# Mutating a helical minibinder against a Spirochaetaceae PIN domain protein

The target is a PIN domain-containing protein from Spirochaetaceae, possibly just one domain of the full protein. The site is a patch of helices and loops with a little strand, mixing hydrophobic side chains with charged ones.

Target sequence: MKHNQQLEQMWLLSIGCYVPDGTVRGAVEVKNYDAKRKKNSYISGINFWEIALKYSLGTLEFNGLNPEQISEVSMEAGYHVAELDYKVFASYYKLPKKENHKDPFDRMLIWQAIQNDYTLITKDEKIEQYVPDGLKVIVGT

Starting binder, 64 residues: NKSPREIELEQKETKLSSLLVLLTALNRIRDKSNGAKRRETERKIEIVQEDIKETRAIIAELKQ

Computed backbone of the complex, before any changes:
């Protein structure tokens, strides 16, 4: 049962977890990826910015932790930072619009993943509609 | 044109996603820690796990 909780946790890392080479598929494959390949996961600066913004607006809070402490825990845990290149930001306009998915944080994460060939891990099945645009995604159940 | 209920649901789902990232990070720290550092990390894990439980309950009510 702990494997299922860990896999659920990885699937729920949709706001900032990338898999570097895109070889992992599905919940079972994600578990095997972590155990067998020991690949590191990435968190985007976009994730920390979203957390910090929502915290400052009062719409996101954590028991006893602020966004800076969350970022420090993440780095101590061994996550790598997916670098933010100005060319990725400036080219964001090329990502096709979707009628049923408009969240600018998610769309910027998707674009970063496409441009850097990362695999995005998410629970949001609507993100799969970006696969034709070049996105590699693992969707949790 | 999102309703207040839909907005709250999105906020709680964002919080849950962030808490799960944090829990994963804390578990990694715990697994490579010993002594006092490990015990402190385990206390943080308990706090985060309770926050997750509460957040999941709120999400479940919002989806009914």
């Amino acid at each position: 049962m702990k494997h299922n909780q860990q896999l659920e946790q990885m699937w729920l890392l949709s706001i900032g977890c990338y898999v570097p080479d895109g070889t992992v598929r599905g919940a079972v494959e994600v578990k095997n990826y972590d155990a067998k390949r020991k690949k590191n996961s990435y968190i985007s600066g976009i994730n920390f910015w979203e957390i910090a913004l929502k915290y400052s607006l009062g719409t996101l809070e954590f028991n006893g932790l602020n966004p800076e402490q969350i970022s420090e825990v993440s780095m101590e845990a061994g996550y790598h930072v997916a670098e933010l290149d100005y060319k990725v930001f400036a080219s964001y306009y090329k990502l096709p619009k979707k009628e049923n998915h408009k969240d600018p944080f998610d769309r910027m994460l998707i674009w970063q993943a496409i441009q850097n060939d990362y695999t995005l891990i998410t629970k949001d099945e609507k993100i799969e509609q970006y696969v034709p645009d070049g996105l590699k995604v693992i969707v949790g159940t | 044109n999102k309703s207040p209920r839909e907005i709250e649901l999105e906020q709680k789902e964002t919080k849950l996603s962030s808490l799960l990232v944090l829990l994963t990070a804390l578990n990694r720290i715990r697994d490579k820690s010993n002594g006092a550092k490990r015990r402190e990390t385990e206390r943080k894990i308990e706090i985060v796990q309770e926050d997750i439980k509460e957040t999941r309950a709120i999400i479940a009510e919002l989806k009914q």

The binder lays its first helix across the site, while its second helix reaches target Asn63 and Glu76. All structures are predicted, and every effect on binding comes from a computed interface score rather than an experiment. Each step mutates the parent, meaning the best design so far, and is compared with it.

## Step 1: Leu19→Ala and Leu26→Thr

Both leucines are in the binder's first helix, Leu19 against target Phe62 and Leu26 against target Val73. The double mutant is inferior by the score and is dropped. It has no reliable docked structure. Shortening two hydrophobic side chains probably removes useful packing, though the blame can't be divided between them.

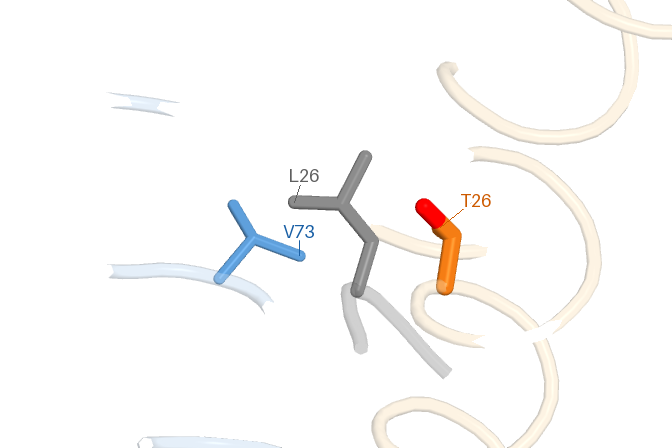
Leu26→Thr beside target Val73, with the old side chain gray, the new one orange and target residues blue. Throughout, dashed lines are the polar contacts of just the one model drawn; the text counts only contacts that most of the models share.

## Step 2: Leu20→Ile

Binder Leu20 only grazes target Leu12 and Leu13. The score comes out about level, so the parent stays. Ile20 finds no lasting contact, and as the binder shifts, its Ile47 gains target Asn63 while its Ala25 loses target Val73. Position 20 seems to contribute little.

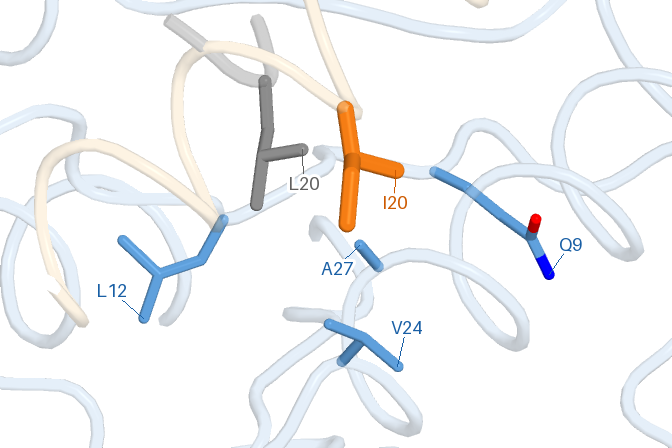
Leu20→Ile with target Gln9, Leu12, Val24 and Ala27.

## Step 3: Leu19→Val and Asn27→Thr

Binder Leu19 rests on target Phe62, and Asn27 has no consistent partner. Together the mutations leave the score essentially unchanged, and neither is kept. In a shifted pose, Val19 still reaches Phe62 and Thr27 brushes target Lys31. A smaller branched hydrophobe appears sufficient at 19, at least in this pairing.

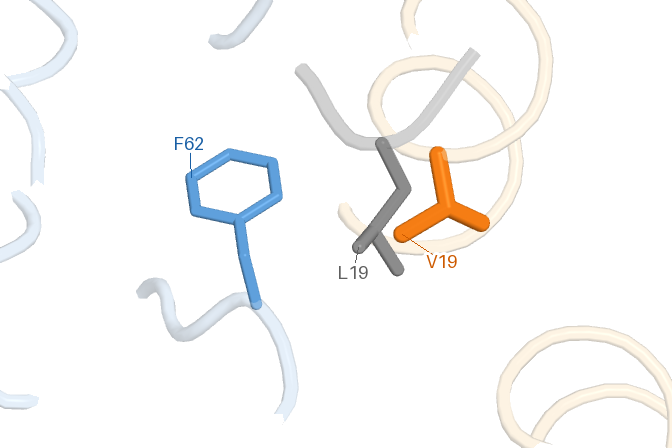
Leu19→Val next to target Phe62.

## Step 4: Leu22→His

Binder Leu22 sits against target Leu65 and Val73. Histidine is inferior by the score, and leucine stays. The variant can't be placed on the target with confidence. A likely reason is that two aliphatic neighbours offer nothing to the polar nitrogens of an imidazole ring.

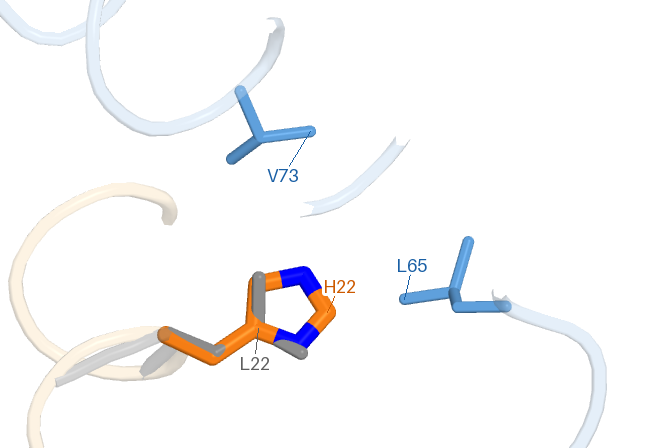
Leu22→His overlaid on the parent's pose, with target Leu65 and Val73.

## Step 5: Thr14→His

Binder Thr14 just reaches target Glu50, Lys54 and Leu60. The variant roughly ties with the parent and isn't carried forward. His14 does pack against Glu50 and Lys54, and the pose moves so that binder Ile47 meets target Asn63. There is evidently room for a ring, but these added contacts bring no predicted gain.

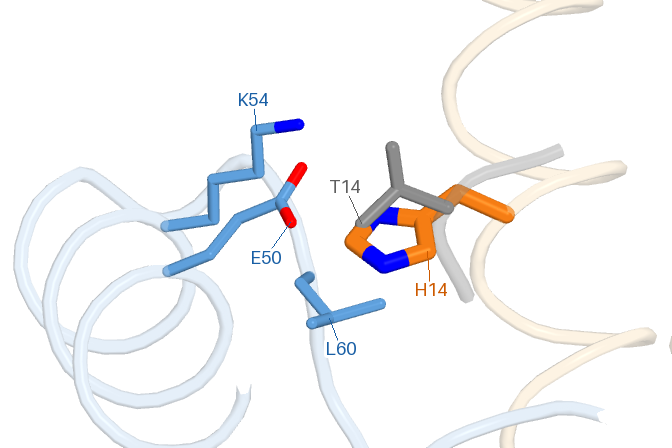
Thr14→His among target Glu50, Lys54 and Leu60.

## Step 6: Leu23→Pro

Binder Leu23 has no persistent contact with the target. By the score, proline is inferior, and it is discarded. No dependable pose emerges. Proline lacks the backbone NH needed for a helical hydrogen bond, so it probably distorts the helix that carries most of the interface.

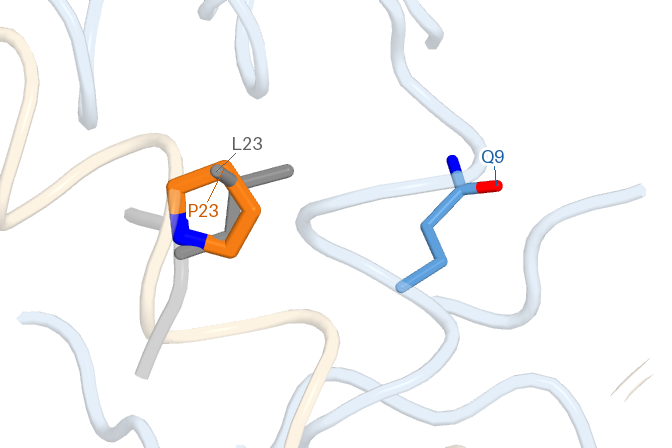
Leu23→Pro with target Gln9.

## Step 7: Thr14→Phe and Thr24→His

Binder Thr14 lies at the fringe of target Glu50, Lys54 and Leu60, and Thr24 skims target Tyr79. This pair is superior by the score and becomes the parent.

Phe14 packs against target Glu50, Ile51, Lys54 and Leu60, while His24 hydrogen-bonds to Tyr79. The pose shifts, with binder Ile47 gaining target Asn63 and binder Ala25 losing target Val73. Charged residues have hydrocarbon stems, which plausibly join the isoleucine and leucine in making a bed for the phenyl ring. This step can't tell us which mutation matters more.

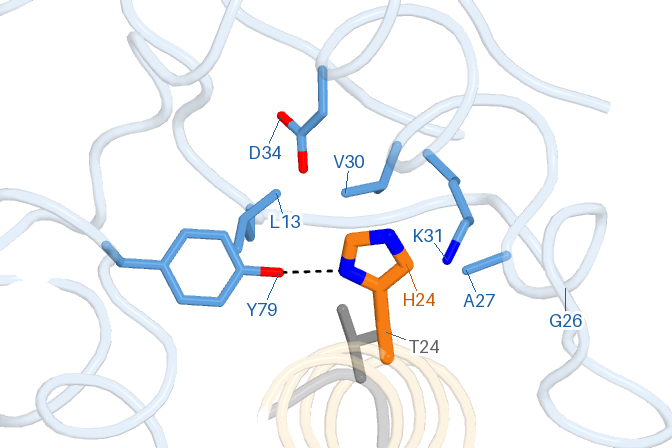
Thr24→His with target Tyr79 and nearby Leu13, Ala27 and Lys31.

## Step 8: Val21→Phe

Binder Val21 packs against target Leu13 and Ile15. The mutant is far superior by the score and takes over as parent, now carrying Phe14, Phe21 and His24.

Phe21 reaches a different set of target residues: Trp11, Ile43, Ser74 and Tyr79. The natural reading is that the ring fills a partly aromatic pocket that valine is too short to occupy. As this is a single mutation, the gain can be assigned to position 21.

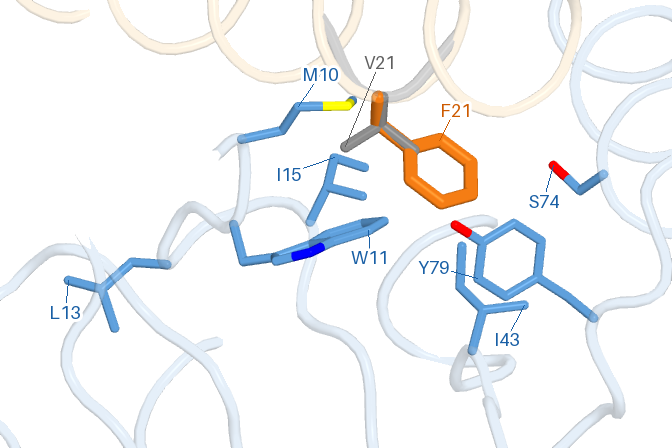
Val21→Phe with target Trp11, Leu13, Ile15, Ile43, Ser74 and Tyr79.

## Step 9: Leu22→His on the Phe21 parent

In the current parent, binder Leu22 still contacts target Leu65 and Val73. Histidine here is far inferior by the score and is rejected. Again there is no trustworthy pose. The improvements nearby don't compensate, which supports the idea that this patch needs a nonpolar partner.

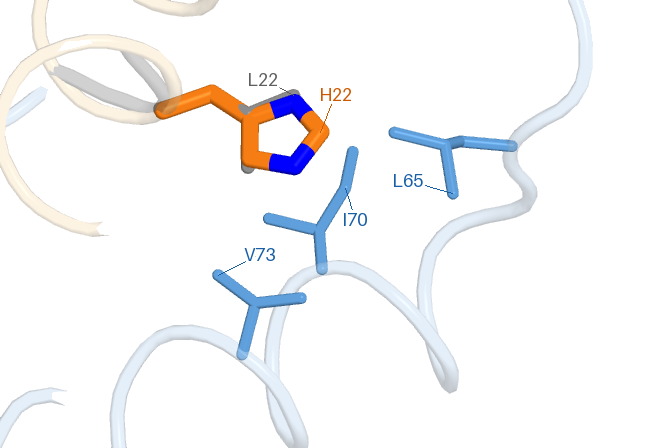
Leu22→His superimposed on the parent's pose, with target Leu65, Ile70 and Val73.

## Step 10: Phe14→Ser

Binder Phe14 covers target Ser14, Glu50, Ile51, Lys54 and Leu60. Serine proves inferior by the score, so phenylalanine remains. The binder moves, and the small side chain keeps only a glancing contact with the target's own Ser14. Phe14 thus appears to contribute in its own right. Since histidine earlier did no better than threonine, hydrophobicity probably matters as well as size.

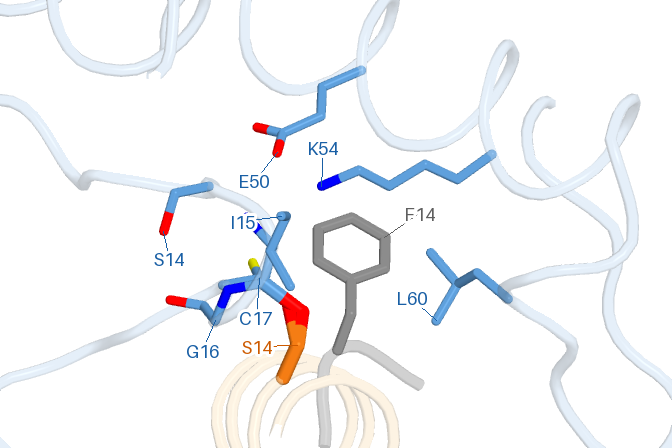
Phe14→Ser with target Ser14, Glu50, Lys54 and Leu60.

## Step 11: Lys15→Val

Binder Lys15 packs on target Leu60, hydrogen-bonds to the backbone of target Glu61 and forms a salt bridge with its side chain. The result is far inferior by the score, and the parent stands.

Val15 keeps the Leu60 contact but neither polar interaction. The pose also shifts, separating binder Phe14 from target Ser14 and binder Phe21 from target Trp11. Lysine's length and charged tip probably anchor the helix to this loop.

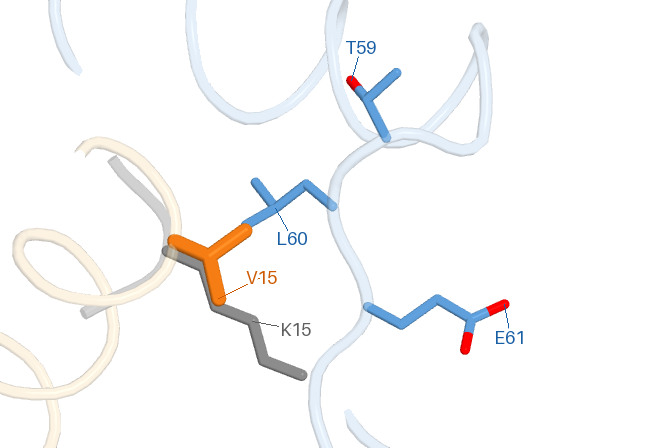
Lys15→Val beside target Thr59, Leu60 and Glu61.

## Step 12: Phe21→His

Binder Phe21 sits among target Trp11, Ile43, Ser74 and Tyr79. The score hardly distinguishes the variant from the parent, which is retained.

His21 keeps the packing on Trp11, Ile43 and Tyr79 and hydrogen-bonds to Ser74. In the shifted pose, binder Phe14, Leu22 and Ile47 lose target Ser14, Leu65 and Asn63, respectively. The pocket seems to accept either ring, and unlike the patch at position 22, it offers histidine a polar partner.

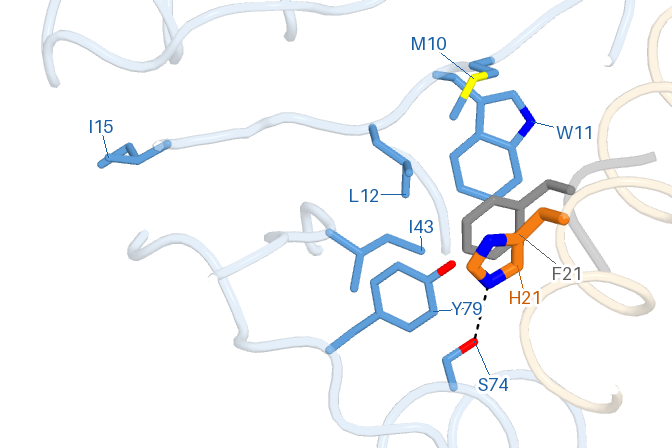
Phe21→His with target Trp11, Ile43, Ser74 and Tyr79.

## Step 13: Leu20→Val and Lys37→Arg

Binder Leu20 has no stable partner here, while Lys37, in the second helix, forms a salt bridge with target Glu76. The score is about the same, and both mutations are left behind. Arg37 preserves the bridge, as expected of another positive residue, and Val20 packs on target Val19. Binder Phe14, Phe21 and Ile47 lose target Ser14, Trp11 and Asn63, respectively, without evident net cost.

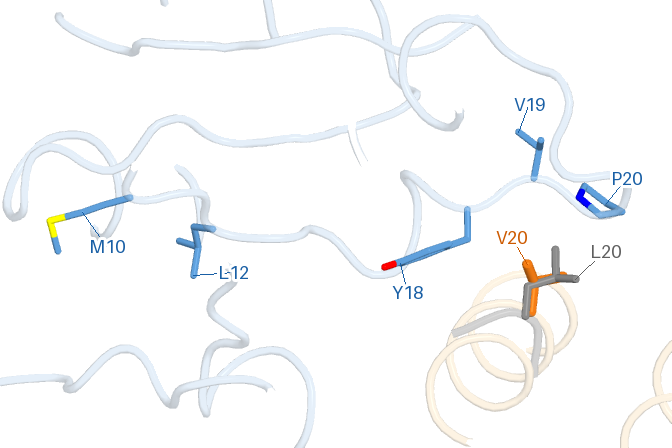
Leu20→Val near target Tyr18, Val19 and Pro20.

## Step 14: Gln11→Tyr

Binder Gln11 lies against target Thr59. Tyrosine is far inferior by the score and goes no further. It still packs on Thr59, but the pose changes. The contacts don't explain so large a drop, although a bulky, rigid ring may push the helix off its preferred placement.

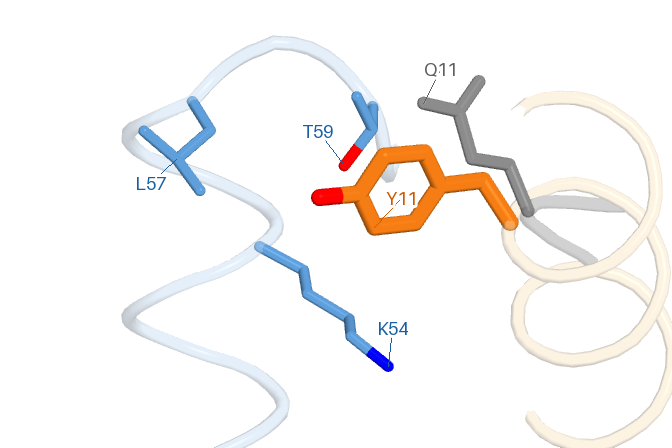
Gln11→Tyr with target Lys54, Leu57 and Thr59.

## Step 15: Ser17→Pro

Binder Ser17 makes only faint contact with target Ser14 and Lys123. The score rates the mutant inferior, so serine is kept. Pro17 just brushes target Leu13. With so little contact at stake, the likely cause is backbone strain from a proline within the helix, as at position 23.

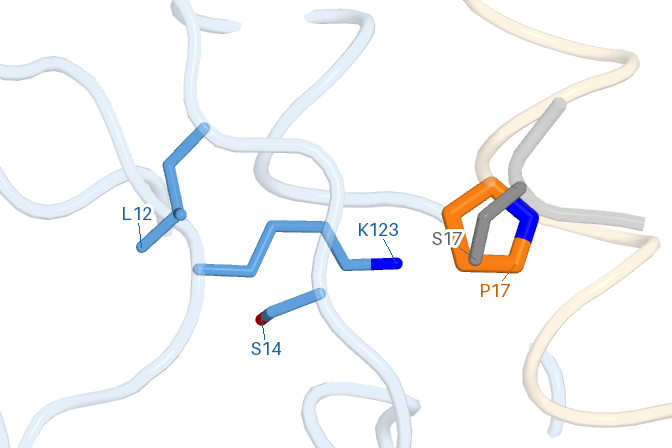
Ser17→Pro with target Leu12, Ser14 and Lys123.

## Step 16: Ser18→Ile

Binder Ser18 packs against target Phe62. Isoleucine is superior by the score, and Ile18 joins Phe14, Phe21 and His24 in the new parent.

It touches target Ile15, Ile51, Leu60 and Phe62, so it probably fills a hydrophobic hollow that the small, polar serine leaves partly empty. Elsewhere, binder Lys15 gains Phe62, and binder Arg28 gains a hydrogen bond to target Tyr79 while losing target Ala77. Binder Phe14 gives up Ile51, and binder Phe21 gives up target Trp11.

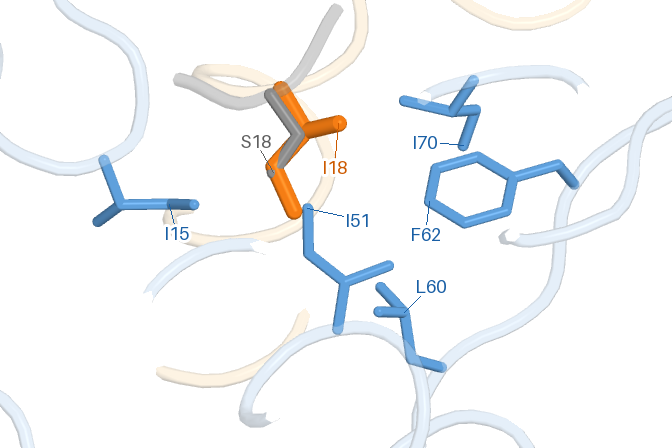
Ser18→Ile among target Ile15, Ile51, Leu60, Phe62 and Ile70.

## Step 17: Leu20→Ala

Binder Leu20 now makes marginal contact with target Tyr18. Alanine leaves the score much as it was and isn't adopted. Ala20 lies against target Tyr18, Val19 and Pro20, perhaps because the loop can approach a smaller side chain. With isoleucine and valine also tolerated, size seems unimportant here.

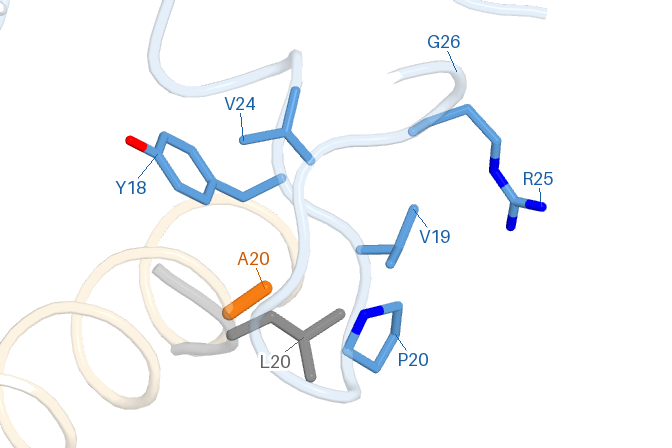
Leu20→Ala beside target Tyr18, Val19 and Pro20.

## Step 18: Ser17→Thr and Ile29→Lys

Binder Ser17 grazes target Ile15 and Gly16, and Ile29 packs on target Val73, Glu76 and Ala77. The combination is inferior by the score and is set aside.

Thr17 packs on Ile15 and Gly16. Lys29 forms a salt bridge with Glu76 but loses Val73 and Ala77, while binder Lys37 loses its own bridge to Glu76 and binder Lys15 loses target Phe62. The new lysine may simply displace an existing bridge at the cost of hydrophobic packing, though Thr17 could also be responsible.

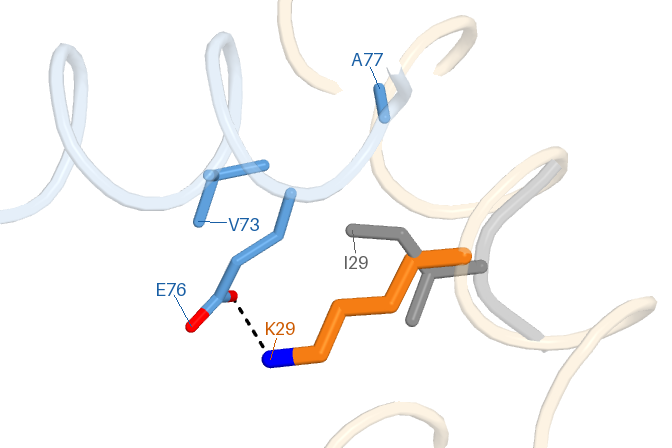
Ile29→Lys with target Val73, Glu76 and Ala77.

## Step 19: Ile18→Val and Leu23→Met

Binder Ile18 contacts target Ile15, Ile51, Leu60 and Phe62, whereas Leu23 has no regular partner. The two designs score about equally, and the parent is kept.

Val18 holds only Ile51 and Phe62, but binder Phe14 regains Ile51 and binder Arg28 regains target Ala77, which may offset the loss. Met23 makes no sustained contact. Its tolerance fits the view that proline's problem at 23 lies in the backbone.

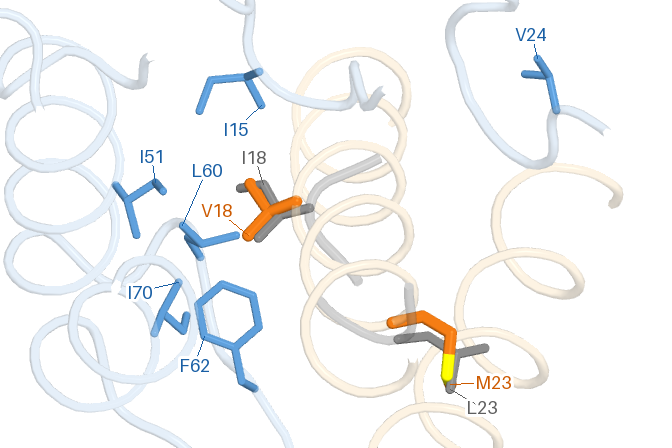
Ile18→Val and Leu23→Met, with target Ile15, Ile51, Leu60 and Phe62.

## The best design

The best design is the parent from step 16, carrying Thr14→Phe, Ser18→Ile, Val21→Phe and Thr24→His. It is far superior to the start by the score, and its interface is predicted with confidence.

Final sequence: NKSPREIELEQKEFKLSILLFLLHALNRIRDKSNGAKRRETERKIEIVQEDIKETRAIIAELKQ

In this model, binder His24 lies along target Tyr18, Val19 and Asp21 and hydrogen-bonds to the Val19 backbone, while binder Arg28 bonds to target Tyr79. His24 is never tested alone, so its contribution remains uncertain.

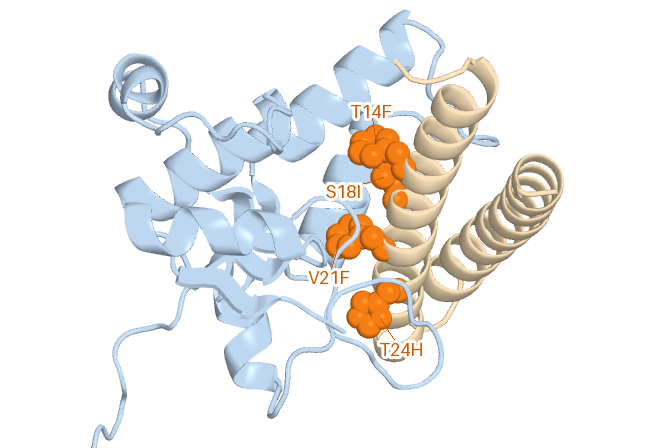
The whole final complex, with the target pale blue, the binder pale orange and side chains that differ from the start as orange spheres.

## What this target wants from a binder

The predictions favor a hydrophobic stripe along an unbroken helix. Binder position 21 wants a ring, phenylalanine or histidine, near target Ile43, Ser74 and Tyr79. Position 14 does best with phenylalanine against target Glu50, Lys54 and Leu60, and position 18 with a branched hydrophobe facing target Ile51 and Phe62. Leu22 belongs on target Leu65 and Val73. Hydrophobes at 19, 26 and 29 also look worth keeping, though that evidence comes from paired mutations.

Around the stripe, the models favor lysine at binder position 15 for target Glu61, and accept lysine or arginine at 37 for target Glu76. The second helix also contacts target Asn63 through Ile47, Asp51 and Glu54, all untested. Position 20 tolerates a range of aliphatic residues.

The predictions argue against proline within the first helix, histidine at 22, tyrosine at 11, serine at 14 and valine at 15. Extra contacts alone don't guarantee better predicted binding. The clearest computed gains come from replacing a small residue with a larger hydrophobe where the target has a pocket to receive it.